Interviewer: We start with a 66-residue minibinder against EspC, an excreted virulence factor from Actinomycetes.

Target: MGSGQKRLDEIAGIEFRGKVPATVAAYAKATQRFAHDLARELDAAESAAEAAMGQLKGHPLLRGVDIRARAWWVSRHLREARELVQGVSAEAVKFNVQFRQEFLEAMNEQRSGKRSEYKGKVDL

Starting design: ESARQKRMDAIYDEIDKKWDVYIAALEALDDASDEDVEEARAIANAAFRDLVTYPIKHLPKPFKNL

Predicted starting complex, target first:
Amino acid sequence: MGSGQKRLDEIAGIEFRGKVPATVAAYAKATQRFAHDLARELDAAESAAEAAMGQLKGHPLLRGVDIRARAWWVSRHLREARELVQGVSAEAVKFNVQFRQEFLEAMNEQRSGKRSEYKGKVDL
Amino acid sequence: ESARQKRMDAIYDEIDKKWDVYIAALEALDDASDEDVEEARAIANAAFRDLVTYPIKHLPKPFKNL
């Protein structure tokens, strides 16, 4: 099984049950690692696709077409996709940061509550 | 290029290690006795700060607003 499938299986296997702080961190880690792997693949794909389209130079149906400019223009979508995927990586970190801000740090600062009567399916 | 990709891979490998340190610290905090809980919390908080500040320092624009 390839590394991409392993990454997706890791993400899909994380259930938000039980102790949430480590689970949130594990999900963020797995998501960020997948995003980096995808960004690497998109960078390679952009180069390969641009080169492949460049080989259309001299094609009889494309006489007078600026092949290099059009290959670049088409391949730009993979550059843009890579940038979006880097944003996914940053959002994965923010997911963990926001969880700490909203629940973990706030609850620890107030440390007067009792957990023993809490009946939710997830816990801090 | 290969040099750029190797630098990016090294940065993300370091980030992955920082996630592992943080997750281990969270698990230790969850298991800590009453005597150890303050130290375990301090360790987890330090690991969290390290995990957040590293990508801000080493990665481009999406990570400047963490």

How does the design sit?

Designer: Its first helix lies along the target, with Y12 against target Q32 and H36, and W19 among target A25, A28, K29, V93 and N96. Aspartates on that helix pair with target lysines and arginines. From the second helix, F48 meets target V97 and R100, while F63 and L66 in the closing loop cover the area around target A90. The structures are computed, and each effect is a model's assessment of the interface, not a measurement.

Interviewer: What does I23N do in the binder's first helix?

Designer: It is predicted to weaken binding. Isoleucine rests against target A25 and A26, whereas asparagine only grazes A25 and K29. A polar amide probably suits those alanine methyl groups poorly. The starting design remains the current lead, and changes carry forward only when they improve it.

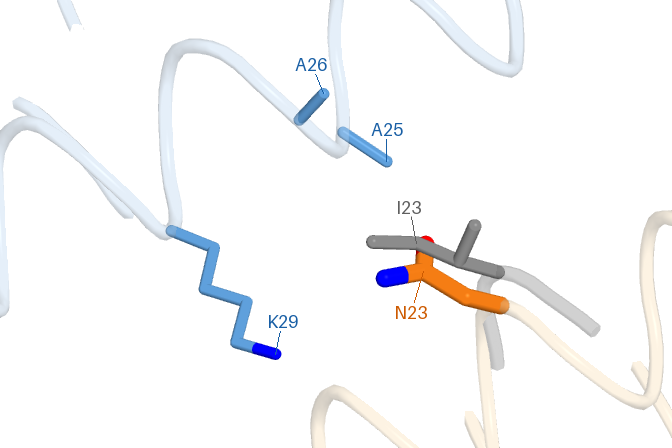
I23N beside target A25, A26 and K29, with the old side chain gray, the new one orange and target residues blue. Only one of the repeated predictions is pictured each time, with dashes for its possible hydrogen bonds; some don't hold up in repeat predictions, and the text doesn't count them.

Interviewer: And L26W, a turn further along?

Designer: Predicted affinity is lower. Tryptophan keeps leucine's contact with target P21 and also reaches M107, so the contacts alone don't explain the loss.

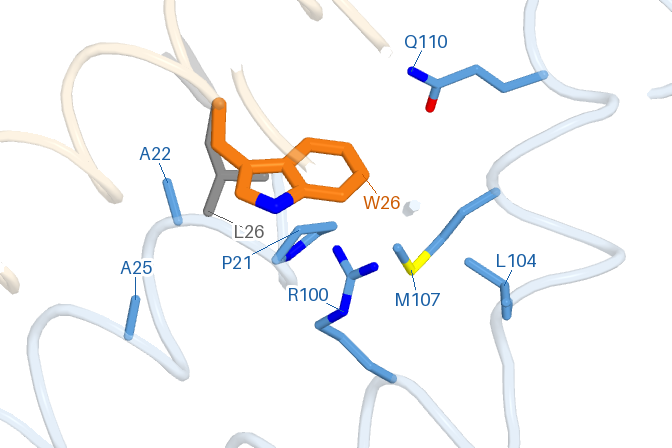
L26W among target residues including P21 and M107.

Interviewer: What about D20T?

Designer: Predicted binding is essentially unchanged. The salt bridge to target K29 gives way to a glancing contact, which suggests that this charge pair is dispensable.

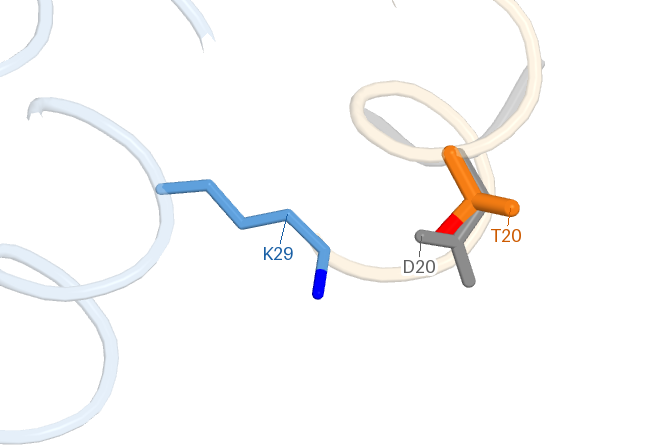
D20T beside target K29.

Interviewer: How do Y22Q and F48D fare together?

Designer: They are predicted to weaken binding. Tyrosine lay against target A25 and hydrogen-bonded to R100, while phenylalanine covered V97 and R100. Both replacements hydrogen-bond to target N96, and aspartate pairs with R100. These polar links apparently cannot replace the aromatic packing, though neither change can be blamed alone.

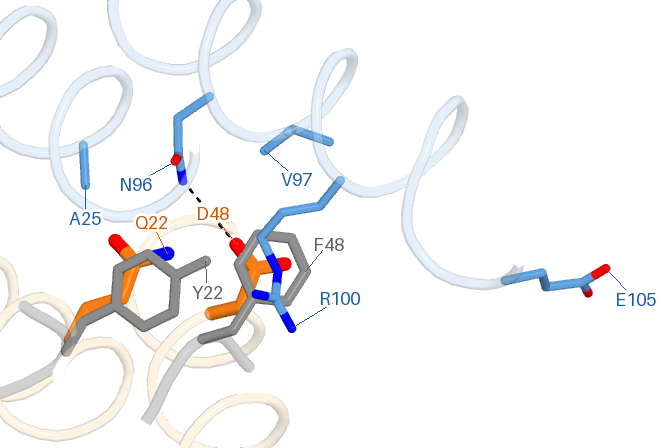
Y22Q and F48D near target A25, N96, V97 and R100.

Interviewer: What happens with Y22L and I23V?

Designer: Predicted binding is greatly reduced. The binder can no longer be placed reliably, so its new contacts are unknown. Both original side chains met target A25, and shrinking them together may leave that patch poorly covered.

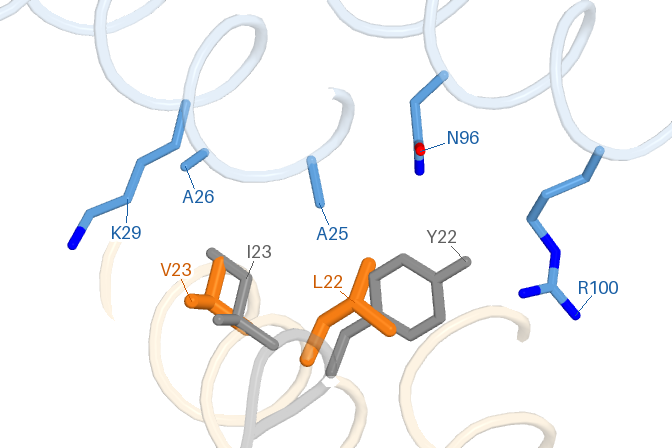
Y22L and I23V with target A25, A26 and R100.

Interviewer: And R41E in the second helix, with P62A in the closing loop?

Designer: That variant has lower predicted affinity. Binder position 41 only brushes target N108 with either charge. Proline sat against target Q86 and G87, while alanine hardly reaches the surface. Lost loop packing or the charge reversal could be responsible.

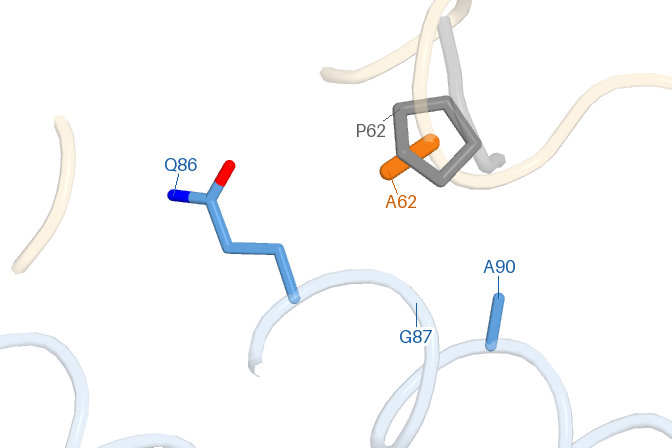
P62A near target Q86, G87 and A90.

Interviewer: What does Y12N do?

Designer: Predicted binding is reduced. Asparagine stays against target H36 and hydrogen-bonds to it, but gives up tyrosine's contact with Q32 and hydrogen bond to S89. It seems too short to span this site.

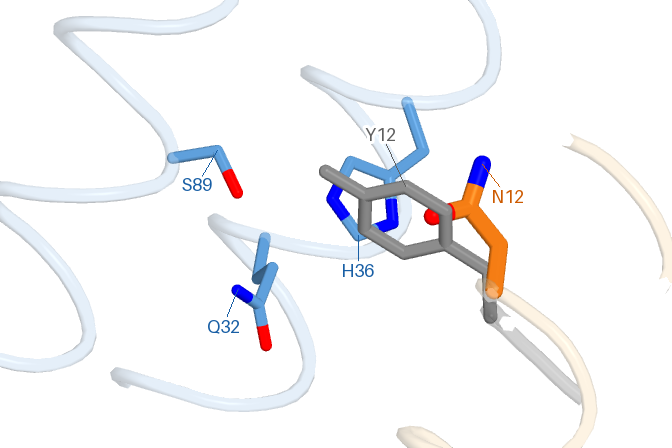
Y12N with target Q32, H36 and S89.

Interviewer: How about L51F with F63D?

Designer: The pair is predicted to weaken binding. In the second helix, F51 gains packing against target V93, where leucine only skimmed N96. In the loop, D63 loses phenylalanine's hold on target S89 and A90. A carboxylate plausibly fits that uncharged patch badly, but the two effects aren't separated.

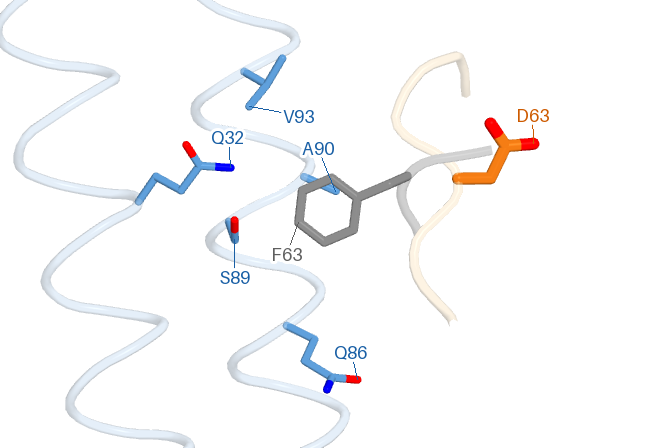
F63D near target S89, A90 and V93.

Interviewer: And L26A with N65T?

Designer: Predicted affinity is much lower. Alanine loses leucine's contact with target P21, while binder loop position 65 stays at the fringe of target K94. Lost nonpolar packing is the visible difference, although N65T may contribute.

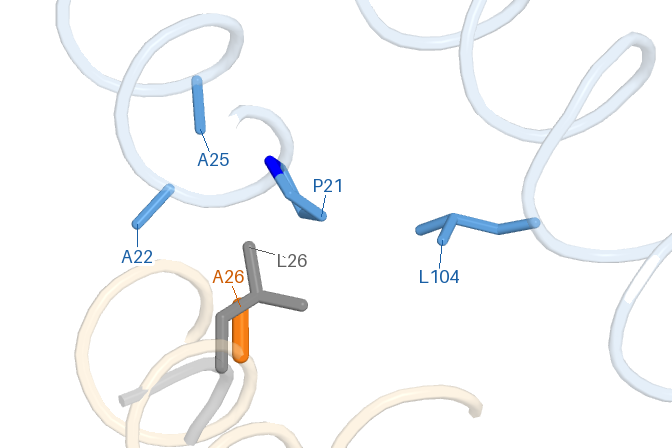
L26A with target P21, A22, A25 and L104.

Interviewer: What about L26R with F63V?

Designer: This variant is predicted to weaken binding sharply. No dependable bound arrangement emerges. Putting a charge where leucine met target P21, while removing the ring that covered target S89 and A90, may loosen two distant parts of the interface at once.

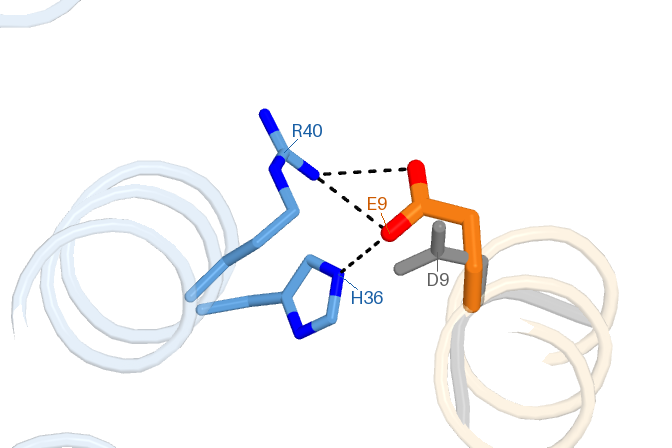
L26R with target P21, A22, A25, R100 and L104.

Interviewer: How do D9E and L66A compare with the current lead?

Designer: Predicted binding is reduced. Glutamate keeps the salt bridge to target R40 but loses the hydrogen bond to H36. At the binder's end, leucine covered target A90, V93 and K94, and alanine merely grazes K94. Either loss could matter.

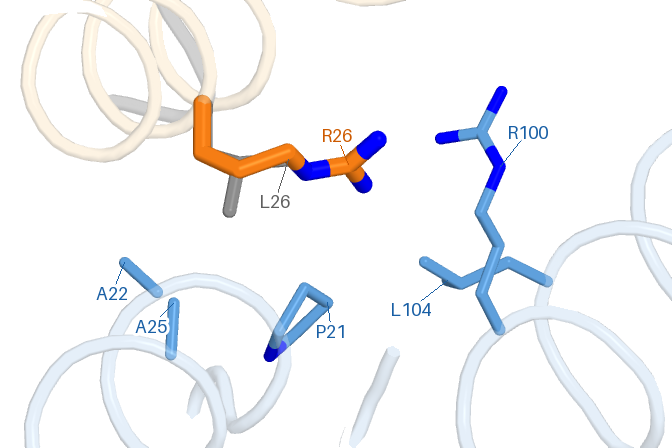
D9E beside target H36 and R40.

Interviewer: And Y22L paired with F48E?

Designer: Predicted affinity is lower. Leucine makes only marginal contact with target A25 and cannot replace tyrosine's hydrogen bond to R100. Glutamate pairs with target R100 but leaves V97. As with F48D, a new salt bridge seems insufficient when both rings go.

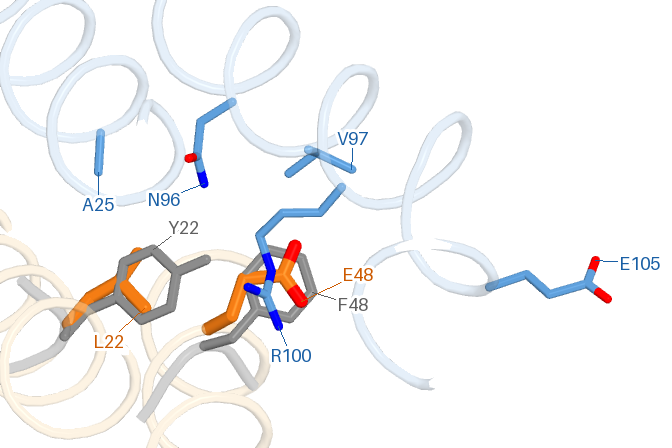
Y22L and F48E near target A25, N96, V97 and R100.

Interviewer: What do V37F and E38D do in the second helix?

Designer: They are predicted to strengthen binding. Neither original residue had a lasting target contact, and D38 still has none, but F37 lies against target N108, R111 and S112. The backbone of binder L29 and A32 also hydrogen-bonds to target R111, and binder D31 pairs with target K19. The ring plausibly extends the interface, though its effect isn't isolated. Both changes enter the current lead.

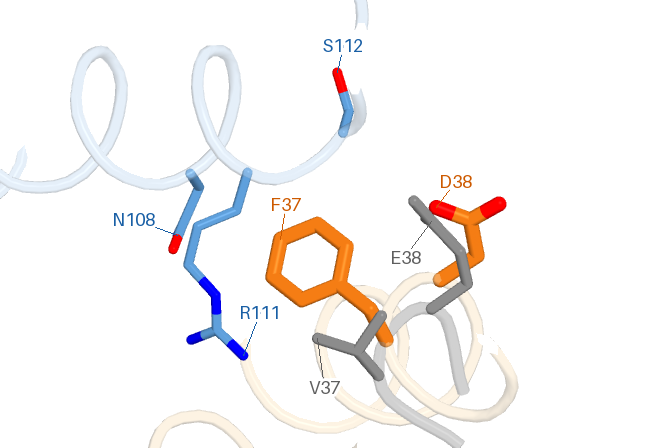
V37F and E38D beside target N108, R111 and S112.

Interviewer: From there, what about E1Q and P55Q?

Designer: Predicted binding is improved, and both are kept. Binder position 1 stays clear of the target. Q55 hydrogen-bonds to target Q32, where proline had no steady partner. Replacing proline may also ease the second helix, but a contribution from E1Q can't be excluded.

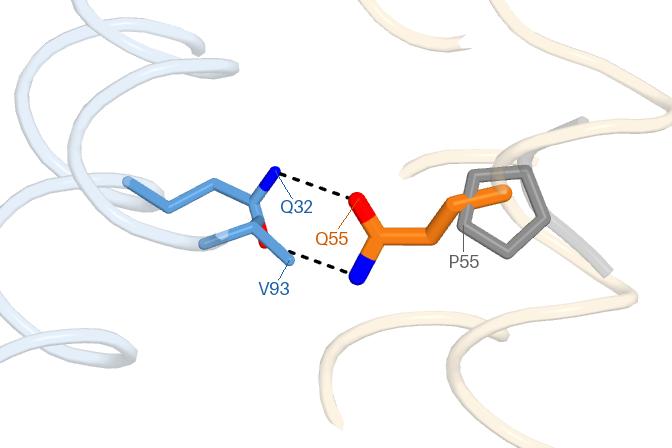
P55Q near target Q32 and V93.

Interviewer: And L59Q with P62D in the loop?

Designer: Predicted affinity is about the same, so neither is kept. In the current lead, L59 only skims target Q32 and H36, and P62 now sits loosely near target Q86. Their polar replacements are similarly peripheral, which may explain the tolerance.

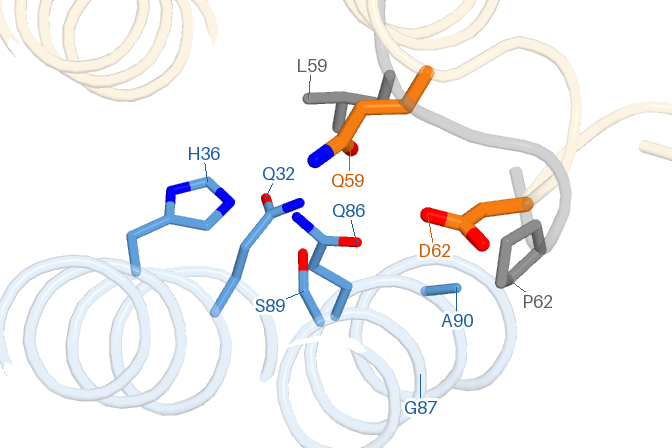
L59Q and P62D near target Q32, H36, Q86 and A90.

Interviewer: What does D30S do, near the end of the first helix?

Designer: Predicted affinity is higher, and serine joins the current lead. Both side chains rest against target K19, so the local contact doesn't explain the gain. Farther away, binder Q5, D9 and Y12 regain contacts with target R40, H36 and Q32 while other contacts drop out, perhaps reflecting a shift in how the helix sits.

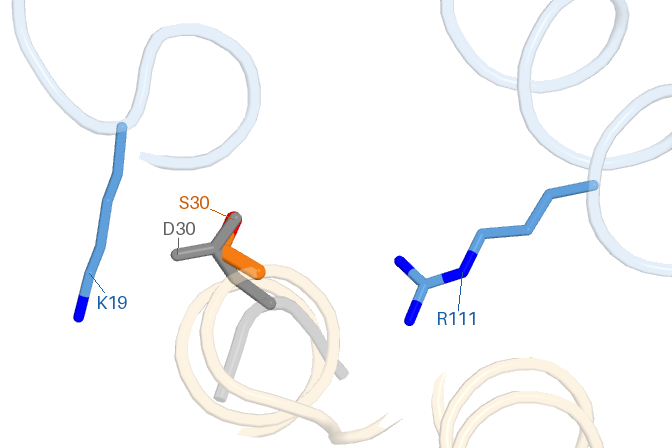
D30S with target K19 and R111.

Interviewer: How about L26F?

Designer: It is predicted to weaken binding. Phenylalanine keeps target P21 but trades A22 for L104, and binder W19 and I23 lose contact with target V93 and A26, respectively. Taken with L26W, this suggests that aromatic bulk fits less well than leucine.

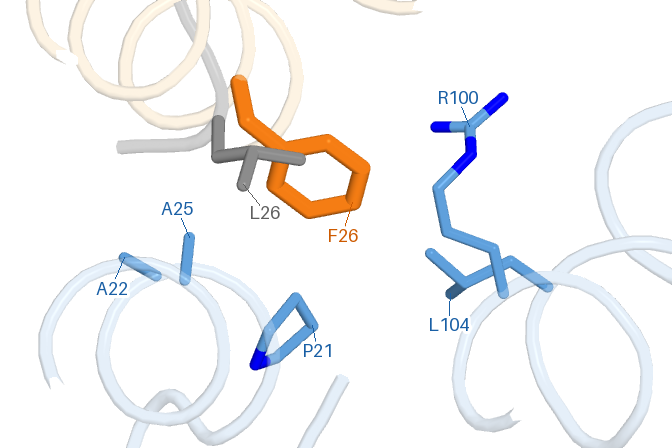
L26F among target residues including P21, A22 and L104.

Interviewer: And D13Y with D20Y?

Designer: Predicted binding is reduced. The aspartates formed salt bridges with target R33 and K29, and neither tyrosine finds substantial contact. Since D20T was tolerated earlier, losing D13 may matter more, though tyrosine's bulk at position 20 could also hurt.

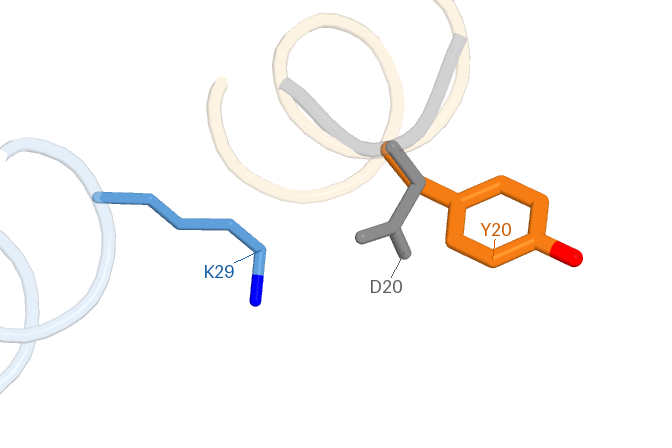
D20Y beside target K29.

Interviewer: What happens with D9L?

Designer: Predicted binding holds about level, so aspartate stays. Leucine gives up the hydrogen bond to target H36 and the salt bridge to R40, and lies against R40 instead. Packing along the arginine may compensate. This tolerance hints that L66A mattered in its earlier pairing with D9E.

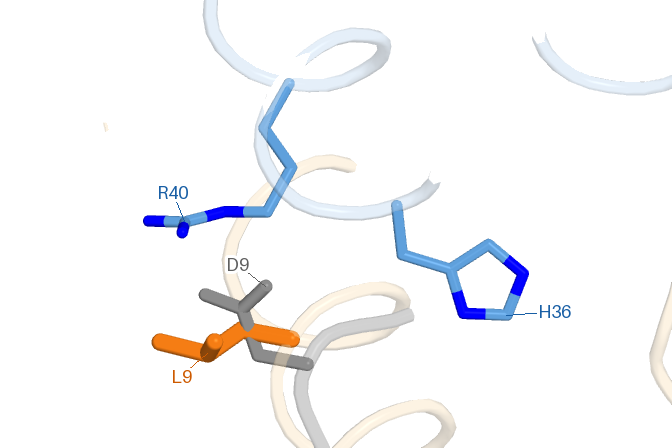
D9L beside target H36 and R40.

Interviewer: Which design is best overall?

Designer: The one carrying E1Q, D30S, V37F, E38D and P55Q. Its predicted binding is greatly improved over the start, and its interface is modelled with confidence.

Final design: QSARQKRMDAIYDEIDKKWDVYIAALEALSDASDEDFDEARAIANAAFRDLVTYQIKHLPKPFKNL

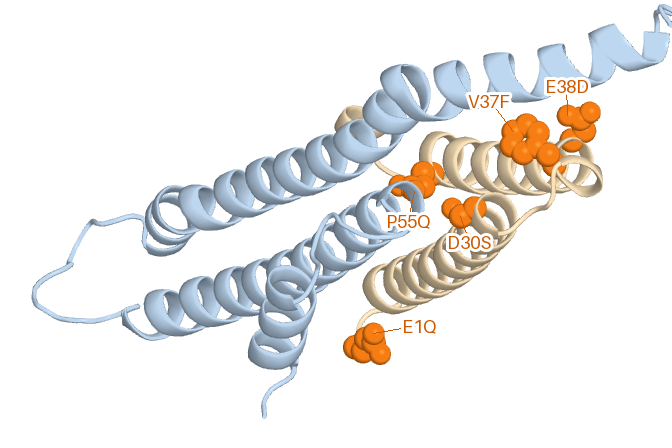
The final complex, with the target pale blue, the binder pale orange and side chains that differ from the start as orange spheres.

Interviewer: So what does this target want from a binder?

Designer: The predictions favor a first helix with closely fitted aromatic and aliphatic side chains: Y12 across target Q32 and H36, I23 on target A25 and A26, and leucine at 26 against target P21. Binder W19 sits centrally, though it was never varied. Paired changes also support rings at binder positions 22, 48 and 63, and leucine at 66.

Around that core, they favor F37 against target N108, R111 and S112, and Q55 bonding to target Q32, each seen alongside another change. Serine is preferred to aspartate at binder position 30. Acidic residues complement target K19 and R33, while binder D9 and D20 can each give up their charge.

The predictions argue against shortening the core side chains, putting aromatic bulk at 26, or trading nonpolar packing for polar groups, even when a new hydrogen bond or salt bridge forms.